Side-chain substitutions in an antibody Fv against a FeoA-like protein

The target is the ferrous iron transporter FeoA-like domain-containing protein from Clostridia.

Target sequence: MKLYEGKIGRTYIVESVLVEQKITRRLEALGVNEQTPITIMNKKGSGTLIIKVRGTRLALGRRIAEGIDMREARPDEWR

Starting Fv: VH: QVQLVQSGAEVKKPGASVKVSCKGSGYTFADLIMHWVRQAPGQRLEWIGEIIPHHKLTYYNQKFKGRVTLTVDISASTAYMELSSLRSEDTAVYYCARTYFSFDDLRGLDVWGQGTLVTVSS VL: DVVMTQSPLSLPVTPGEPASISCRSSQSLSQEFLVIALNWYLQKPGQSPQLLIYGVSNRASGVPDRFSGSGSGTDFTLKISRVEAEDVGVYYCMQLFQAPLTFGQGTKVEIK

Computed backbone of the complex, before any changes:
């Protein structure tokens, strides 16, 4: 599933980041890496997605959020 | 009415552990983030960490990592903070506080518990 | 860690007069992908902190319109247009855009 399709209050696991390489490196430096949990905090009417990763809030535009492949996390999967 | 109700005050000796509870009501407990914050006498508020109840995903302030454990009992709508290897400088009021999810709502730590005084004395 | 620095730390006021509290962050909140989440709290004597302002400038439910927040980058301000006796207590800014969450030192507002 794409990150943009995620539901508010749910945590998903990153499978891949499929955007241009410069953006990918920036997102990885901010904690958006394969197998990292991401929680959907909010979705703005503008299409901006607010996420939490490693306790940090990020704002991602729709184009970027549509370029990130996720899988659902199971309850208690995080360690 | 959203409420967070904490367990009562505790007196502990150095080296002991304390476990503070925070029971939530008036909202769906599993869908919020529970934070823990403390305030030592004369000191600023200090964030301890957070837990996301649905996945039990935790993030800790590095200052407390190794001594603090955050847990939840979803069926009882209760969050717990356990702090081990207590020292006199851990004497503080400990608060739980939540972050609420909603469409277009960016609020955080909008509802706080009443606080739990933990006194560590020899 | 993002260090939050408040000034003044003590603010004696006369009822009916304006008050202003400054909060400065050790790094700019205007960075790509980082969400600006700067909140203000009031802790009245003997009480838990209560949310006044969230997201720099939004008043929380039930907060009087004499309270306002503003700022960007590293500089943020809480203003009280006319201080009332019930406004006494310690005011804290807090950033929640980057873990660990951090608070300012607090500004004690008291009636002189």
């Amino acid at each position: 599933m794409k990150l943009y399709e995620g539901k508010i209050g749910r945590t998903y696991i990153v499978e891949s980041v499929l955007v241009e390489q410069k953006i990918t490196r920036r997102l990885e430096a901010l904690g958006v890496n394969e197998q990292t949990p991401i929680t959907i905090m909010n979705k703005k009417g503008s299409g901006t997605l607010i996420i939490k990763v490693r306790g940090t809030r990020l704002a991602l535009g729709r184009r970027i959020a549509e370029g990130i492949d996720m899988r659902e996390a199971r309850p208690d999967e995080w360690r | 009415q959203v409420q967070l109700v904490q367990s009562g005050a505790e007196v502990k000796k150095p080296g002991a552990s304390v476990k503070v509870s925070c029971k939530g009501s008036g909202y769906t407990f599993a869908d919020l983030i529970m934070h823990w914050v403390r305030q030592a006498p004369g000191q600023r508020l200090e964030w301890i960490g957070e837990i996301i109840p649905h996945h039990k995903l935790t993030y800790y302030n590095q200052k407390f990592k190794g001594r603090v454990t955050l847990t939840v009992d979803i069926s009882a709508s209760t969050a717990y903070m356990e702090l081990s290897s207590l020292r006199s400088e851990d004497t503080a009021v400990y608060y739980c506080a939540r972050t609420y999810f909603s469409f277009d709502d960016l609020r955080g730590l909008d509802v706080w518990g009443q606080g739990t005084l933990v006194t560590v004395s020899s | 860690d993002v260090v939050m620095t408040q000034s003044p730390l003590s603010l004696p006021v006369t009822p009916g007069e304006p008050a202003s509290i400054s909060c400065r962050s050790s790094q700019s909140l205007s960075q790509e992908f980082l969400v600006i989440a700067l909140n203000w709290y009031l802790q009245k004597p003997g009480q838990s902190p209560q949310l006044l302002i969230y997201g720099v400038s939004n008043r929380a439910s039930g907060v009087p319109d004499r309270f306002s927040g503003s700022g960007s980058g590293t500089d943020f301000t809480l203003k009280i247009s006319r201080v009332e006796a019930e406004d006494v207590g310690v005011y804290y800014c807090m950033q929640l855009f980057q873990a660990p969450l951090t608070f300012g030192q607090g500004t004690k507002v008291e009636i002189k």

All structures and binding outcomes here are computed predictions, not measurements.

Changing H:Thr99 to Glu greatly improves predicted binding. (H: and L: mark the binder's heavy and light chains, each numbered sequentially; target residues have no prefix.) In CDR-H3, the threonine only grazes Met41 and Arg57, whereas glutamate forms salt bridges with Lys52 and Arg57. Placing an acid between these positive charges probably explains the gain, and the substitution is kept.

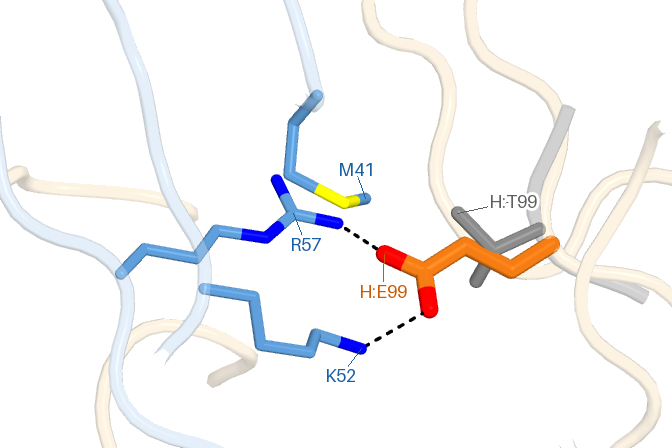
H:Thr99 to Glu beside Met41, Lys52 and Arg57, with the old side chain gray, the new one orange and target residues blue. In every panel, a dashed line is a polar contact in that particular model; the description keeps to bonds found in a majority of the models.

With H:His55 to Asn and L:Gln31 to Glu in place, the mutant is predicted to engage the target about as well as the best design so far. In CDR-H2, asparagine stays against Trp78 and hydrogen bonds to Thr11, where histidine simply rested. In CDR-L1, glutamate gives up glutamine's hydrogen bond to Arg26. The effects may cancel or both be small, and neither substitution is kept.

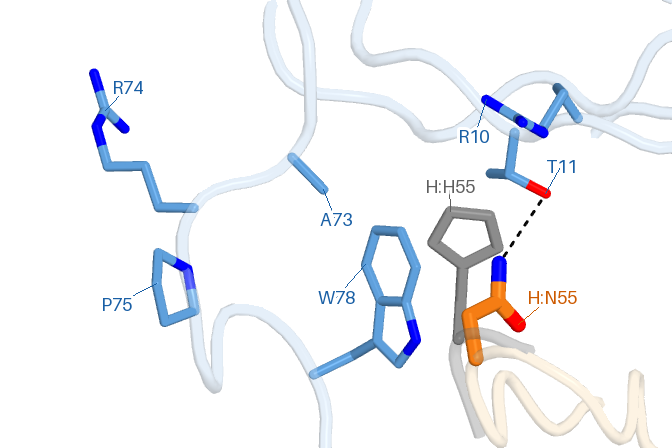
H:His55 to Asn, with Thr11, Ala73 and Trp78 nearby.

The mutant combining H:His54 to Tyr and H:Phe103 to Glu is a stronger predicted binder. The CDR-H2 tyrosine retains contact with Arg10 and adds Pro75, while its loop gains backbone hydrogen bonds along Asp76 to Trp78. In CDR-H3, glutamate trades the ring's contacts with Ile8 and Lys43 for a backbone hydrogen bond to Asn42. Either could be responsible, and both are carried forward.

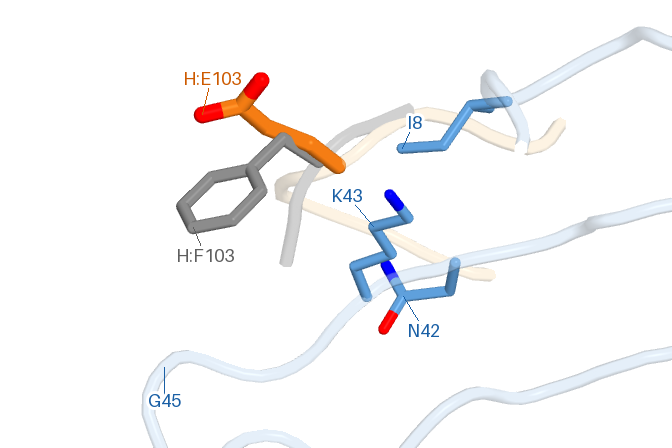
H:Phe103 to Glu near Ile8, Asn42 and Lys43.

The next mutant changes H:Lys56 to Ala and L:Val35 to Trp, and computed binding stays about the same. Alanine loses a CDR-H2 salt bridge with Asp76. The larger CDR-L1 side chain reaches Lys44 and Ile50 but leaves Leu58, so added contact may offset the losses. The pair is set aside.

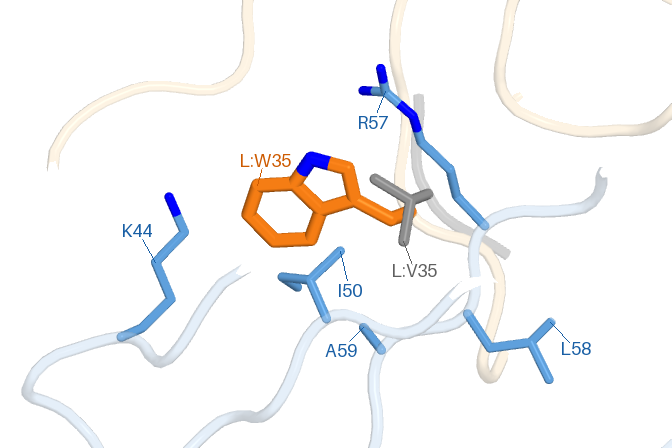
L:Val35 to Trp among Lys44, Ile50, Arg57 and Ala59.

Introduced together, H:Leu57 to Tyr and H:Gly108 to Leu severely impair predicted binding and are dropped. The original CDR-H2 leucine lies against Pro37 and Trp78, and the CDR-H3 glycine just brushes Arg57. Both replacements are bulkier, making crowding plausible, but the mutant cannot be placed reliably on the target, so no new contacts support that reading.

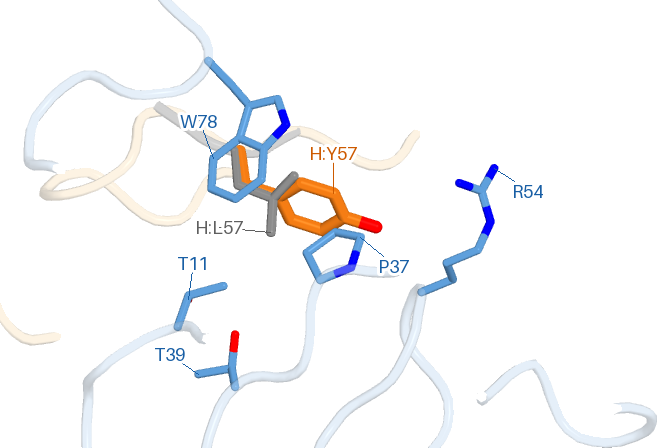
H:Leu57 to Tyr near Pro37, Arg54 and Trp78, with the mutant superimposed on the earlier design's pose.

With H:Asp31 to Glu and H:Phe101 to Val, modelled binding is far worse than for the best design so far. The CDR-H1 acid is marginal to the interface in either form. In CDR-H3, phenylalanine spans Ile8, Gly9 and Met41, while valine reaches only Met41. That lost coverage is the likelier cause, though the pair does not isolate it. Neither is retained.

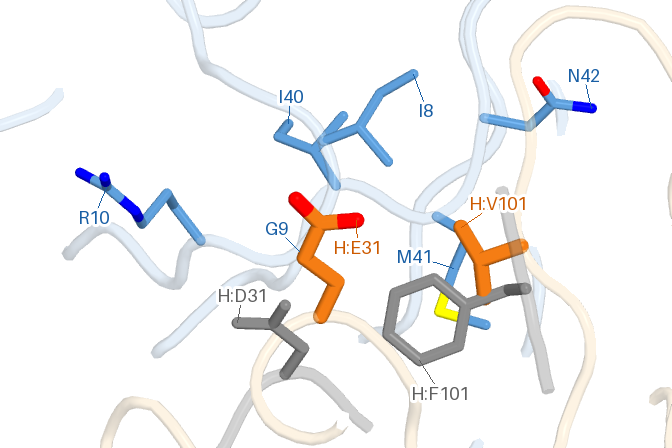
H:Phe101 to Val and H:Asp31 to Glu, with Ile8, Gly9, Arg10 and Met41.

A mutant carrying L:Phe33 to Ile and L:Phe97 to Tyr is a weaker predicted binder and is discarded. The CDR-L1 phenylalanine occupies a largely hydrophobic patch formed by Leu60 and the helical residues Ile23, Arg26, Leu27, Leu30 and Ile64, and its backbone bonds to Ala59. Isoleucine holds no consistent contact, and nearby L:Val35 also loses its grip. Since the CDR-L3 tyrosine preserves the backbone bond to Arg57, suspicion falls mainly on the isoleucine.

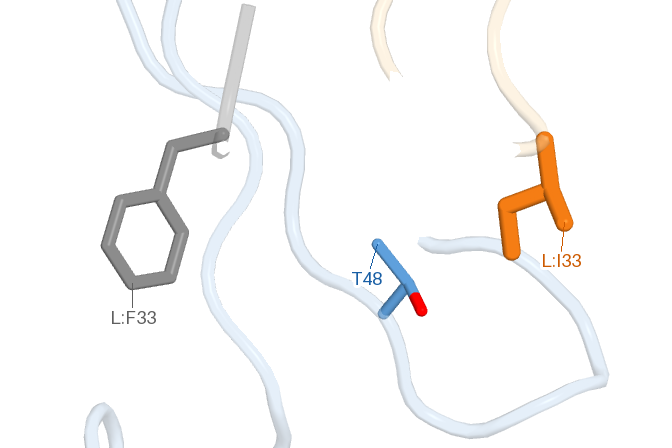
L:Phe33 to Ile with Thr48, the previous binder superimposed on the new pose.

Next comes L:Gln98 to Leu, with essentially no change in predicted binding. This CDR-L3 glutamine skims Gly55 and Thr56, and leucine skims only Thr56, so it probably has little opportunity to bury its nonpolar surface. Glutamine stays.

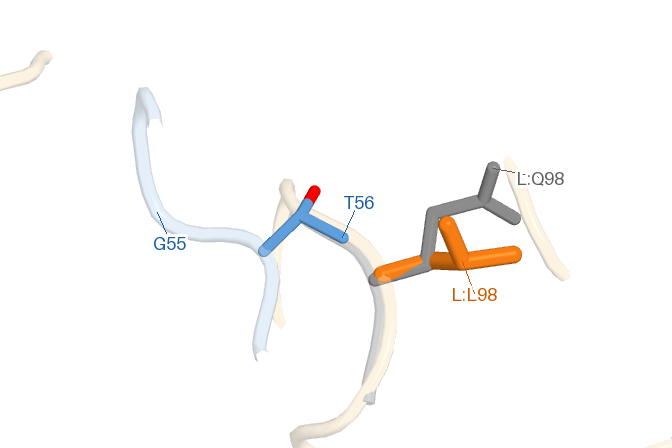
L:Gln98 to Leu beside Gly55 and Thr56.

Changing H:Ser102 to Gly has no appreciable effect on computed binding. Both residues make a backbone hydrogen bond to Asn42, so this CDR-H3 contact apparently needs no side chain. Serine is retained.

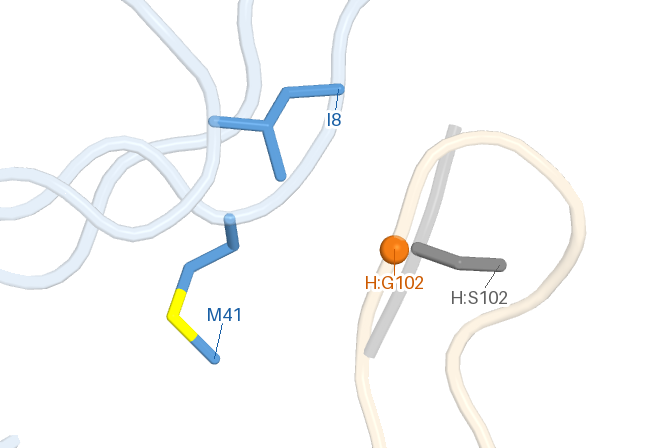
H:Ser102 to Gly near Ile8 and Met41.

With H:Tyr54 to Lys, the target is expected to be bound about as well as by the best design so far. Lysine brings a positive charge near Arg10, and the backbone bonds along Asp76 to Trp78 disappear. These contacts do not explain the tolerance, which hints that H:Glu103 mattered more in the earlier pair. Tyrosine stays.

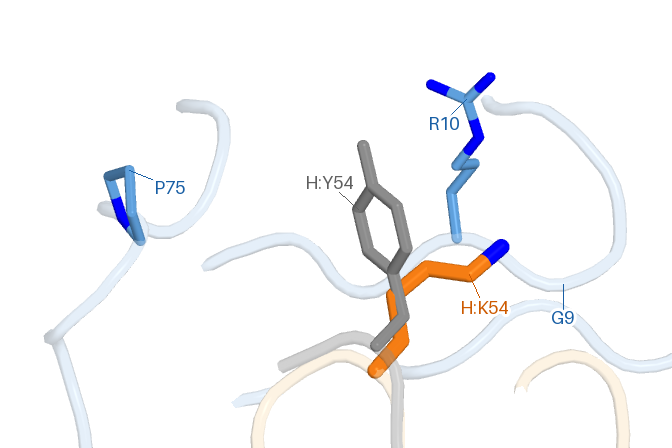
H:Tyr54 to Lys alongside Gly9, Arg10 and Pro75.

The single substitution H:Phe101 to Met gives a weaker predicted binder and is not kept. Methionine still touches Gly9 and Met41 but, like valine, misses Ile8, and a new salt bridge from H:Asp31 to Arg10 does not make up the difference. A broad, rigid ring seems to suit this surface better than either aliphatic replacement.

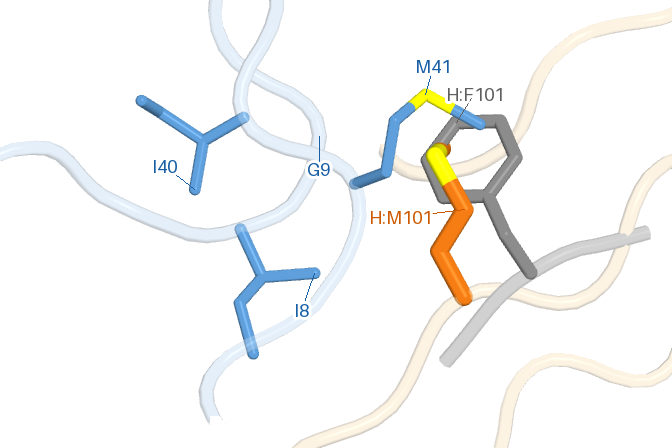
H:Phe101 to Met with Ile8, Gly9, Ile40 and Met41.

Another mutant changes L:Phe97 to Thr, and the predicted outcome is an improvement. Its backbone bond to Arg57 is unchanged, so the direct contact offers no explanation. Elsewhere, L:Glu32 gains a backbone hydrogen bond to Arg26 and L:Val35 gains one to Arg57, suggesting that a smaller residue lets CDR-L1 settle against the target. This becomes the best design so far.

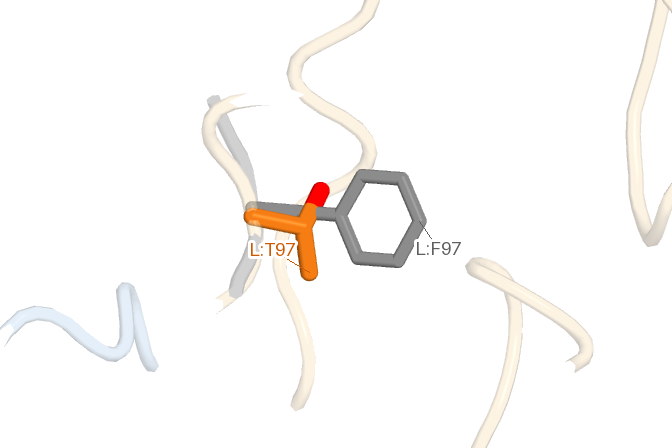
L:Phe97 to Thr, with no target residue close enough to be drawn.

Together, H:Lys56 to His and H:Leu106 to Lys impair modelled binding, and both are dropped. Histidine replaces a like-charge approach to Arg79 with a hydrogen bond, which looks helpful. In CDR-H3, however, leucine's contacts with Met41, Asn42 and Ile50 give way to a lysine close to Lys44. Lost packing and repulsion there are the more plausible cause.

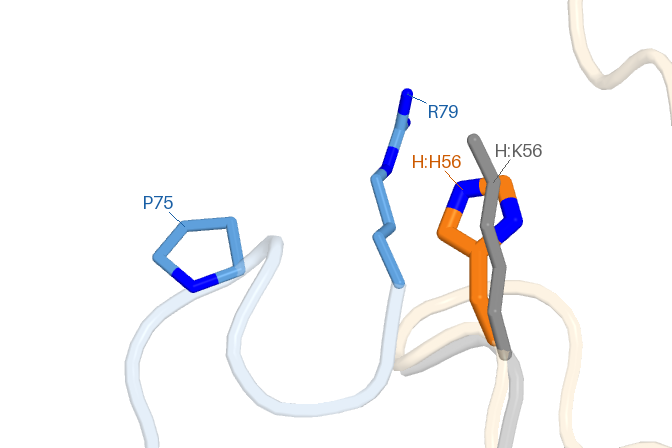
H:Lys56 to His near Pro75 and Arg79.

With H:Ile33 to Pro in place, predicted binding roughly matches the best design so far. The CDR-H1 isoleucine rests on Met41, whereas proline only brushes Lys52. Other binder residues also cover Met41, which may make this contact dispensable. Isoleucine remains.

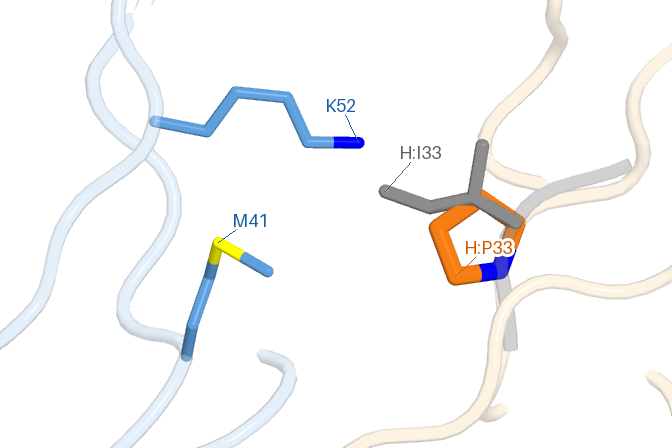
H:Ile33 to Pro beside Met41 and Lys52.

The L:Ala99 to Gly mutant is predicted to be about equally effective. Glycine loses alanine's packing against Gly55 but preserves their backbone hydrogen bond, so the methyl group in CDR-L3 seems to add little. The substitution is not adopted.

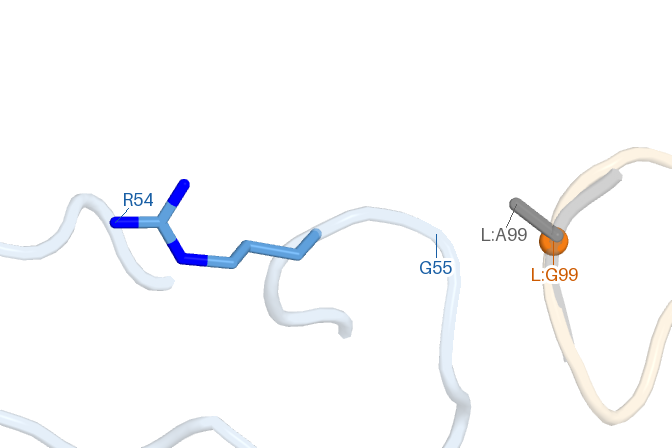
L:Ala99 to Gly next to Arg54 and Gly55.

Pairing H:Leu106 to Lys with L:Leu96 to Arg produces a decline in computed binding. Lysine again loses leucine's packing and approaches Lys44. The CDR-L3 arginine makes a backbone hydrogen bond to Arg57, but puts a like charge where leucine lay against that residue. Both mutants containing H:Lys106 fare worse, which implicates it without isolating it. Neither substitution is kept.

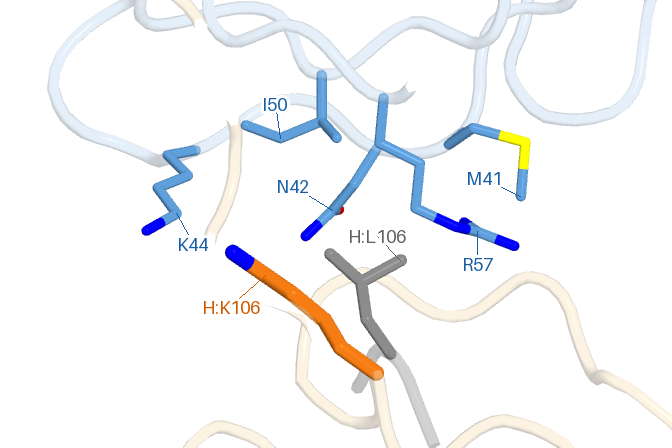
H:Leu106 to Lys among Met41, Asn42, Lys44 and Ile50.

The best design overall carries H:Thr99 to Glu, H:His54 to Tyr, H:Phe103 to Glu and L:Phe97 to Thr. It is predicted to bind far better than the starting Fv, with a confidently modelled interface.

Its sequence: VH: QVQLVQSGAEVKKPGASVKVSCKGSGYTFADLIMHWVRQAPGQRLEWIGEIIPYHKLTYYNQKFKGRVTLTVDISASTAYMELSSLRSEDTAVYYCAREYFSEDDLRGLDVWGQGTLVTVSS VL: DVVMTQSPLSLPVTPGEPASISCRSSQSLSQEFLVIALNWYLQKPGQSPQLLIYGVSNRASGVPDRFSGSGSGTDFTLKISRVEAEDVGVYYCMQLTQAPLTFGQGTKVEIK

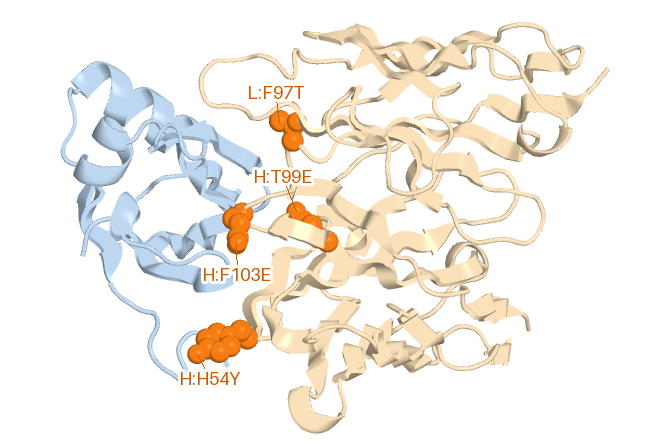
The final complex, with the target pale blue, the binder pale orange and side chains that differ from the start as orange spheres.

For this target, the predictions most clearly favor an acid, H:Glu99, between Lys52 and Arg57, and an aromatic ring, H:Phe101, across Ile8, Gly9 and Met41. Paired substitutions also point to keeping L:Phe33 in the helical hydrophobic patch and the nonpolar H:Leu106 against Met41 and Ile50. The small L:Thr97 is preferred to phenylalanine, while H:Ser102 and L:Ala99, which bond through the backbone, tolerate glycine.

The predictions argue against replacing the rings of H:Phe101 and probably L:Phe33, and against enlarging H:Leu57 and H:Gly108 together. Although a lysine near Arg10 is tolerated, they favor keeping added positive charge away from Lys44 and Arg57, and meeting that basic face with acidic and nonpolar side chains.